# Side-chain swaps in a nanobody against QueH

The target was the epoxyqueuosine reductase QueH, an enzyme that completes the synthesis of the modified tRNA nucleoside queuosine.

Target sequence: MSDKELLPQKEHSTHKEHSTGNEPRTGFQRPVLTLPNQADKLLLHSCCAPCSGEVMEAITASGIQYTIFFYNPNIHPQREYLIRKEENMRFAEKQGIPFVDADYDSDNWFERAKGMEWEPERGIRCTLCFDMRFERTALYAHEHGFSVISSSLGISRWKNMQQINQCGVTAASRYPGMTYWDYNWRKGGGSARMIDISKRERFYQQEYCGCIYSLRDTNKHRKAQGRDIIRIGTLYYGDNAASDNDATADKDQGDRG

Starting nanobody: QVQLVESGGGLVQAGGSLRLSCAASGFFFELKAMAWFRRAPGKEREFVAAIQSARDATYYTDSVKGRFTISRDHAKNTVSLQMNSLRPEDTAVYYCARIQIIIPQFSIEDFDYWGQGTRVTVSA

Modelled complex:
Amino acid sequence: MSDKELLPQKEHSTHKEHSTGNEPRTGFQRPVLTLPNQADKLLLHSCCAPCSGEVMEAITASGIQYTIFFYNPNIHPQREYLIRKEENMRFAEKQGIPFVDADYDSDNWFERAKGMEWEPERGIRCTLCFDMRFERTALYAHEHGFSVISSSLGISRWKNMQQINQCGVTAASRYPGMTYWDYNWRKGGGSARMIDISKRERFYQQEYCGCIYSLRDTNKHRKAQGRDIIRIGTLYYGDNAASDNDATADKDQGDRG
Amino acid sequence: QVQLVESGGGLVQAGGSLRLSCAASGFFFELKAMAWFRRAPGKEREFVAAIQSARDATYYTDSVKGRFTISRDHAKNTVSLQMNSLRPEDTAVYYCARIQIIIPQFSIEDFDYWGQGTRVTVSA
Repeated sequence: MSDKELLPQKEHSTHKEHSTGNEPRTGFQRPVLTLPNQADKLLLHSCCAPCSGEVMEAITASGIQYTIFFYNPNIHPQREYLIRKEENMRFAEKQGIPFVDADYDSDNWFERAKGMEWEPERGIRCTLCFDMRFERTALYAHEHGFSVISSSLGISRWKNMQQINQCGVTAASRYPGMTYWDYNWRKGGGSARMIDISKRERFYQQEYCGCIYSLRDTNKHRKAQGRDIIRIGTLYYGDNAASDNDATADKDQGDRG
Repeated sequence: QVQLVESGGGLVQAGGSLRLSCAASGFFFELKAMAWFRRAPGKEREFVAAIQSARDATYYTDSVKGRFTISRDHAKNTVSLQMNSLRPEDTAVYYCARIQIIIPQFSIEDFDYWGQGTRVTVSA
């Protein structure tokens, strides 16, 4: 039975006078954060629930008003995109945080990625991918009165934080007065809390970066190790023999529609 | 090019039923939440019902709960509004809309594309 009443829950259940709605994890107290430039609200690009969980809790615990901007044209196939969006949405709903569901826009991503199909991870294709997401985030922020943007992307140890921050700064620089908040989400126990929150919330665990070319390369690596290839949807929906045949990560389409 | 085309409006007696349909094209229909709004004569548009993208969770304004049912057909890329036990107060132009911003609000500013509307008239 699905939940029919999706009302935001703003109730904080902490019993401690100084608690900001999250209990500290063993060995790491959460720092109290402040936005740059004395800004009063933040637009946060989000890529997925496991990465965003700690970032969101840290921002909420600091009393910062924010909105999630979900623009990820880089996630393929469509079935994987839907899974990542669904998980991120349900956590945003649980926390009472506004969630902007931007268009998938995958055709534009493929158009801009032409000629980069064989580029290595963390190379120029990843720069393009971050640029696209931060360009759109900065545009939305400009149009809707946000002067500070940031992203959950930098908490992932699989990604180059300096590369991400450079793309964010570049995107924000297009608009006078806009700042990309390059806070290091991994520090102060952030990486450890990310893992703990993901376990607590039972978030869907991503098996590859997101794009179809990363899926191809990950599956090539898995095959070389004697491991099964990624079956889109299996970790989220469970094993389903009807959805396992003919999986090929060659295009942006889902393989089991 | 996003297009939303409503159909199924008409004249119906109070207590009767009508089914509205909205054909969607130009976007990944299954990925977006959809809603119905209505505008009664001399009034502003008001929210009627919404259906979420991933869970097909539904929401209704209080005045239609128990009488109206929103649903979607992913194979036909349509969202429908089954309207039962119709009242003269339900007389309005009904609009299909695509949601851009989810939670916590269903205000007009949260929708990025609208259909042209279909007229429903409920006679006493």

The site on QueH centred on a helical face running from Gln78 to Glu93 and a neighbouring strand and loops from Ile97 to Tyr104, mixing acidic side chains with nonpolar patches. Numbering is sequential along each chain and follows no antibody scheme.

In the starting design, the nanobody's CDR1 loop lay across the helix and the target's Asp101 to Tyr104, CDR2 touched the helix, and CDR3 formed backbone hydrogen bonds with the strand. All structures and outcomes described here came from computation, not from experiment.

## 1. Arg98Lys

For Arg98Lys, the model predicted impaired binding to the target. In CDR3, Arg98 had formed a salt bridge with the target's Asp103, whereas the lysine variant could not be placed reliably on QueH. Lysine kept the positive charge, so arginine's longer reach or its forked hydrogen-bonding group may have mattered. The swap was dropped.

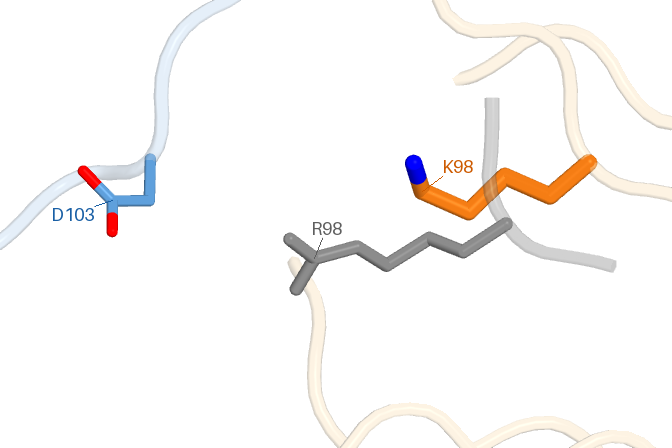
Arg98Lys beside the target's Asp103, with the old side chain in gray, the new one in orange and target residues in blue. In every panel, a dashed line is a polar contact in that particular model; the text counts only contacts that most of the models share.

## 2. Arg98Glu and Ile102Pro

Where Arg98Glu and Ile102Pro were made together, predicted affinity slipped. Ile102, also in CDR3, had rested against the target's Met89 and shared a backbone hydrogen bond with its Phe99. Proline has no backbone NH, and glutamate would bring a like charge toward the target's Asp103. Either could have hurt, but no dependable complex emerged, and both swaps were discarded.

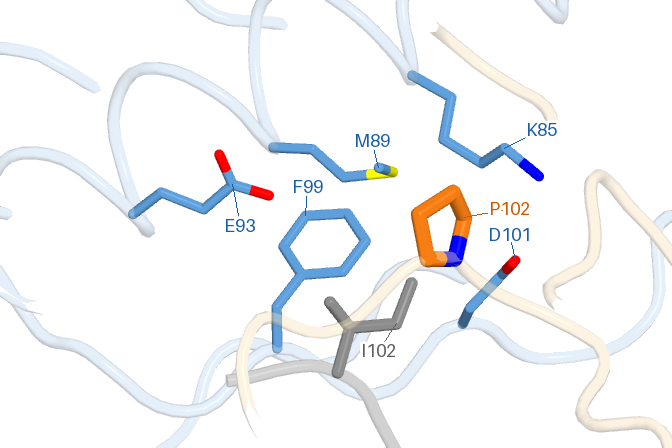
Ile102Pro, with the variant laid onto the earlier pose, near the target's Lys85, Met89, Glu93, Phe99 and Asp101.

## 3. Phe28Gly

In the computational screen, Phe28Gly was predicted to weaken binding. This CDR1 ring had leaned on the target's Tyr104, and without it the binder's position became uncertain. Glycine removes the whole side chain and frees the backbone, so lost contact and a looser loop were both plausible causes. Phe28 stayed.

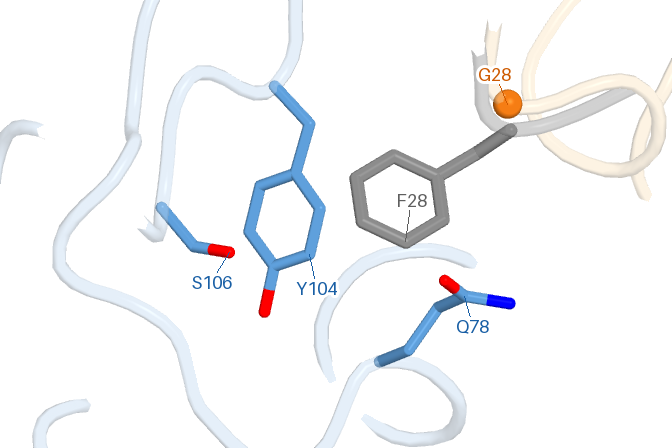
Phe28Gly near the target's Gln78, Tyr104 and Ser106.

## 4. Arg55Tyr and Ile101Leu

With Arg55Tyr and Ile101Leu applied, modelled binding was reduced. Arg55 in CDR2 had only grazed the target's Glu86, while Ile101 in CDR3 had brushed its Phe99, Val100 and Tyr140. Such faint contacts did not explain the loss, and the variant gave no trustworthy arrangement to inspect. The start remained the best design so far.

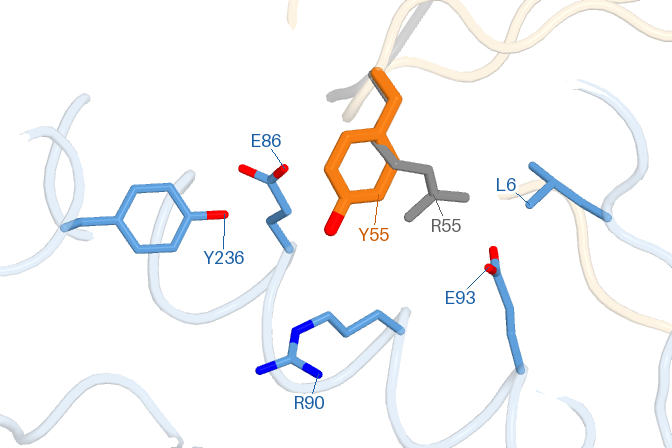
Arg55Tyr, with the variant laid onto the earlier pose, among the target's Leu6, Glu86, Arg90, Glu93 and Tyr236.

## 5. Ile102Pro

After Ile102Pro alone, the binder showed a loss in predicted affinity, and the swap was rejected. Again no reliable complex was obtained, this time with the binder's Arg98 intact. Proline was therefore enough to do harm, probably by disrupting backbone pairing with the target's Phe99 and altering the fit against its Met89.

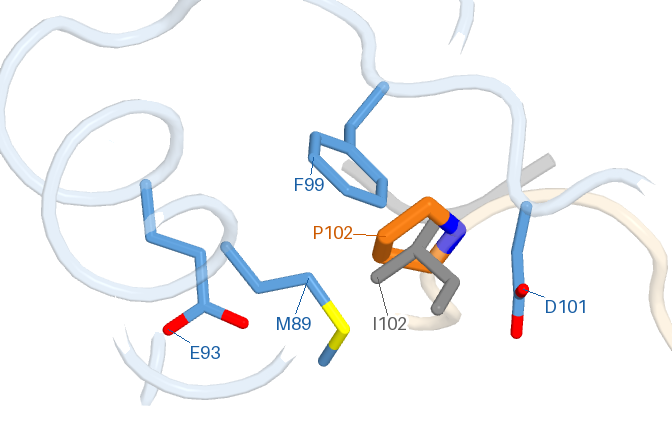
Ile102Pro, superimposed on the earlier pose, with the target's Met89, Glu93, Phe99 and Asp101.

## 6. Ala33Ser and Ala57Arg

Model output for Ala33Ser with Ala57Arg indicated improved binding. Position 33 in CDR1 made no lasting contact with QueH before or after. In CDR2, Arg57 reached the target's Glu93 to form a salt bridge where alanine had held nothing, and the binder's Lys32 also settled against the target's Asp103. The bridge was the likelier contributor, although neither swap was tested alone. Both were carried forward.

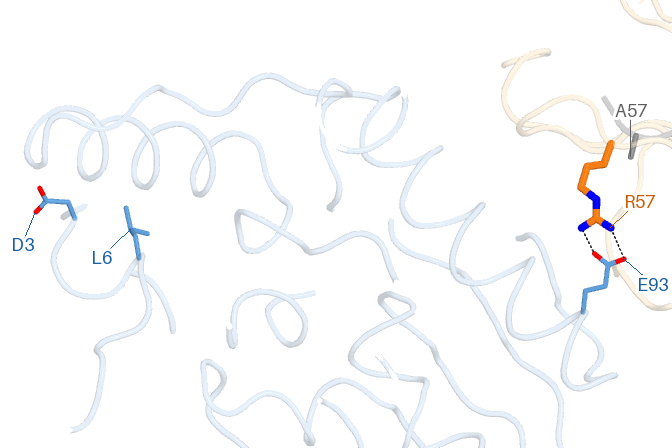
Ala57Arg with the target's Asp3, Leu6 and Glu93.

## 7. Gln52Arg

When Gln52Arg was added, computed affinity climbed. Glutamine at this CDR2 position had only skimmed the target's Met89 and Glu93, but arginine formed salt bridges with its Glu86 and Glu93. A long, positive side chain appeared to suit these carboxylates, which lay two turns apart on one face of the helix. This became the best design so far.

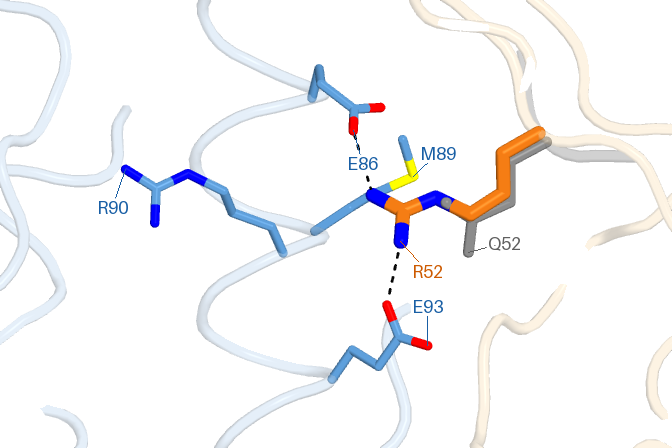
Gln52Arg with the target's Glu86, Met89, Arg90 and Glu93.

## 8. Ile108Val

Ile108Val was predicted to leave binding about the same. Neither side chain at this CDR3 position engaged QueH consistently, and valine preserved the branched, nonpolar character while losing just one carbon. The swap was not kept.

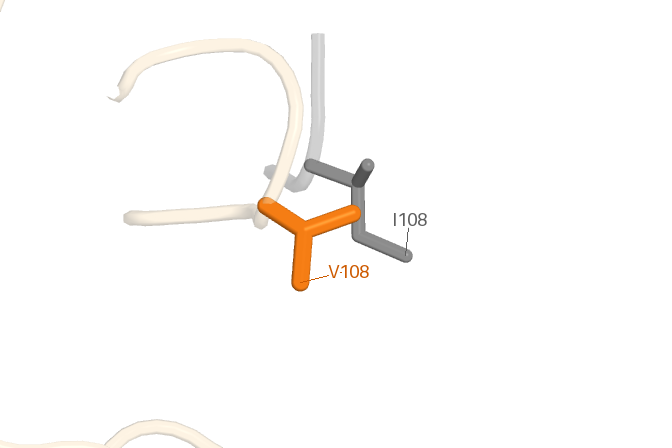
Ile108Val, with no target residue close enough to be drawn.

## 9. Phe28Met and Arg98His

With Phe28Met and Arg98His applied, binding was expected to be greatly reduced. By this stage the binder's Phe28 only brushed the target's Gln78 and Tyr104, while its Arg98 still bridged to the target's Asp103. Histidine is shorter than arginine and mostly neutral, which made it the stronger suspect. However, the swaps were not separated and the variant's placement was uncertain. Neither was retained.

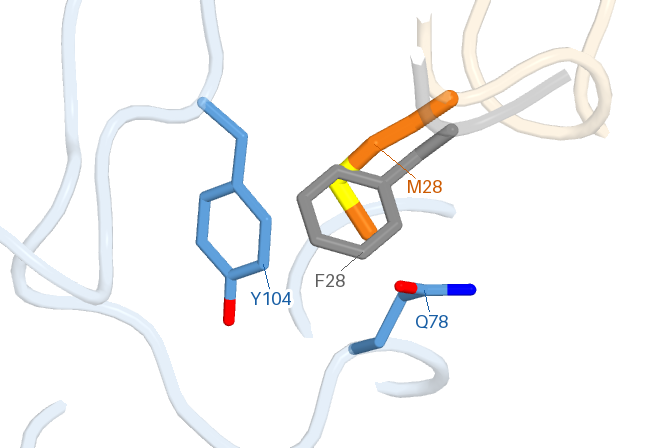
Phe28Met near the target's Gln78 and Tyr104.

## 10. Ile99Gln

After Ile99Gln, the binder showed a predicted gain in affinity over the best design so far. Isoleucine at this CDR3 position had made no persistent contact, and glutamine only just reached the target's Asp101.

More changed elsewhere. The binder's Arg57 took over from Arg52 in bridging to the target's Glu86, and its Ile102 replaced Tyr59 in packing against the target's Glu93. The binder's Lys32 also lost its packing against the target's Asp103. The benefit may thus have been indirect, through a resettling of the loops. Gln99 was carried forward.

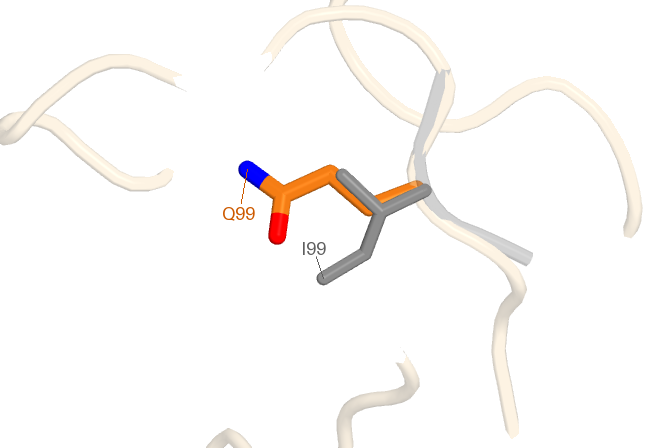
Ile99Gln, with no target residue near enough to appear.

## 11. Phe28Thr and Ile103Thr

For Phe28Thr with Ile103Thr, the model predicted improved binding. Thr28 touched the target's Gln78 as lightly as phenylalanine had, and Thr103 in CDR3 kept isoleucine's contact with the target's Pro98. The binder's Pro104 lost its packing against the target's Gly96.

These contacts did not account for the gain, and neither swap could be credited alone. An aromatic ring was evidently dispensable at position 28 in this background, so glycine's earlier cost may have reflected loop flexibility. Both threonines were kept.

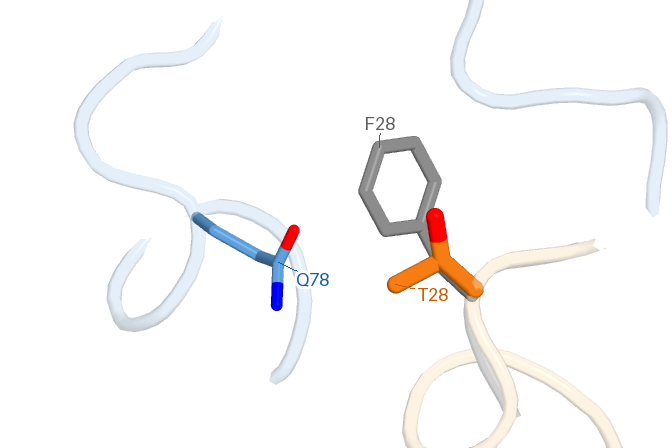
Phe28Thr beside the target's Gln78.

## 12. Arg98Leu

Where Arg98Leu was made, predicted affinity fell sharply. The arginine now made only glancing contact with the target's Asp103, and leucine had no stable partner on QueH. In CDR2, Ala54 lost its packing against the target's Glu86, while Ser53 gained packing and a hydrogen bond there.

The lost contacts seemed too modest for so large a drop. Arginine may also have supported the shape of CDR3 or attracted the acidic surface from a distance. It was retained.

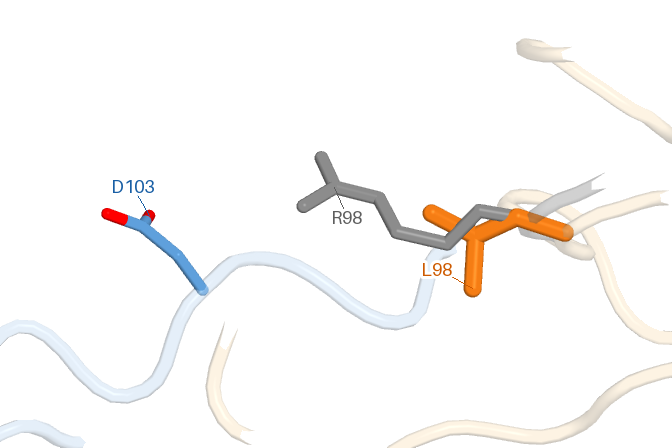
Arg98Leu beside the target's Asp103.

## 13. Ala54Tyr and Ala57 site: Arg57Tyr

In the screen, Ala54Tyr with Arg57Tyr was predicted to weaken binding. Tyr54 extended alanine's contact with the target's Glu86 to its Met89 and Arg90. However, Tyr57 gave up the salt bridges to the target's Glu86 and Glu93, and the binder's Arg55 lost its hold on the target's Tyr236. The added packing apparently did not repay these losses, and both swaps were dropped.

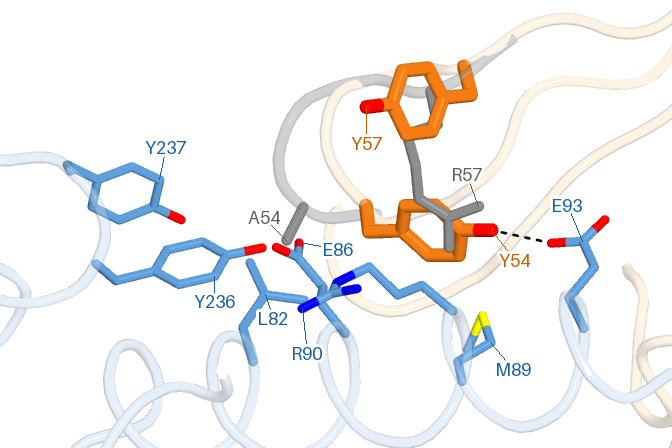
Ala54Tyr and Arg57Tyr among the target's Leu82, Glu86, Met89, Arg90, Glu93, Tyr236 and Tyr237.

## 14. Arg55Gly

With Arg55Gly applied, modelled binding was roughly maintained. Arg55 had lain against the target's Tyr236 and hydrogen-bonded to its backbone and side chain, all of which glycine gave up. The binder's Ser53 gained a hydrogen bond to the target's Glu86, while its Asp56 came close to that same negative charge. The Tyr236 contacts were perhaps worth little, or their loss was offset. The swap was not adopted.

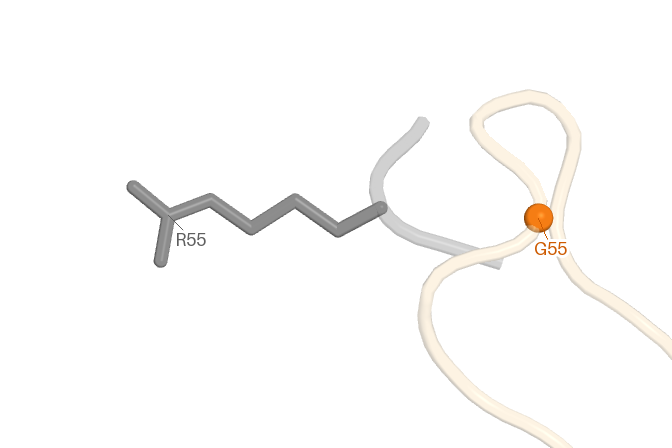
Arg55Gly, with the old binder laid onto the new pose and no target residue close enough to be drawn.

## The overall best design

The design from trial 11 ranked highest, with far better predicted binding than the start and a confidently modelled interface. It carried Phe28Thr, Ala33Ser, Gln52Arg, Ala57Arg, Ile99Gln and Ile103Thr.

Final nanobody: QVQLVESGGGLVQAGGSLRLSCAASGFTFELKSMAWFRRAPGKEREFVAAIRSARDRTYYTDSVKGRFTISRDHAKNTVSLQMNSLRPEDTAVYYCARQQIITPQFSIEDFDYWGQGTRVTVSA

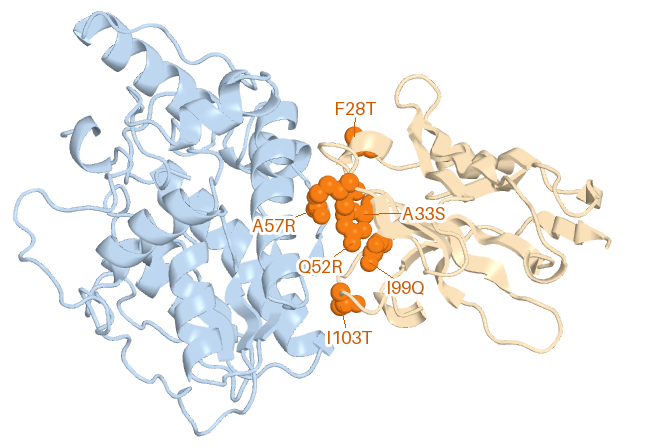
The whole final complex, with QueH in pale blue, the nanobody in pale orange and side chains that differ from the start as orange spheres.

## What QueH wants from a binder

The predictions favored long, positive side chains facing the acidic helix. In the final binder, Arg52 bridged to the target's Glu93, Arg57 bridged to its Glu86 and Glu93, and Tyr59 added a hydrogen bond to the latter. Near the target's Asp103, the binder's Lys32 supplied a salt bridge, and arginine was preferred at position 98 over every alternative tried, even lysine.

The favored CDR3 paired the backbone of Gln100 and Ile102 with the target's Asp101 and Phe99, with the nonpolar Ile102 covering the target's Met89. In CDR1, Leu31 nestled among the target's Gln78, Tyr81, Leu82 and Tyr104, and Glu30 hydrogen-bonded to that Gln78, although neither was varied. Glutamine was favored over isoleucine at binder position 99, threonines at 28 and 103 were favored as a pair, and Gly55 and Val108 were tolerated.

The predictions argued against replacing the binder's Arg98, putting proline at 102 or glycine at 28, and combining Arg55Tyr with Ile101Leu. They also disfavored tyrosines at 54 and 57 together, which traded salt bridges for aromatic bulk.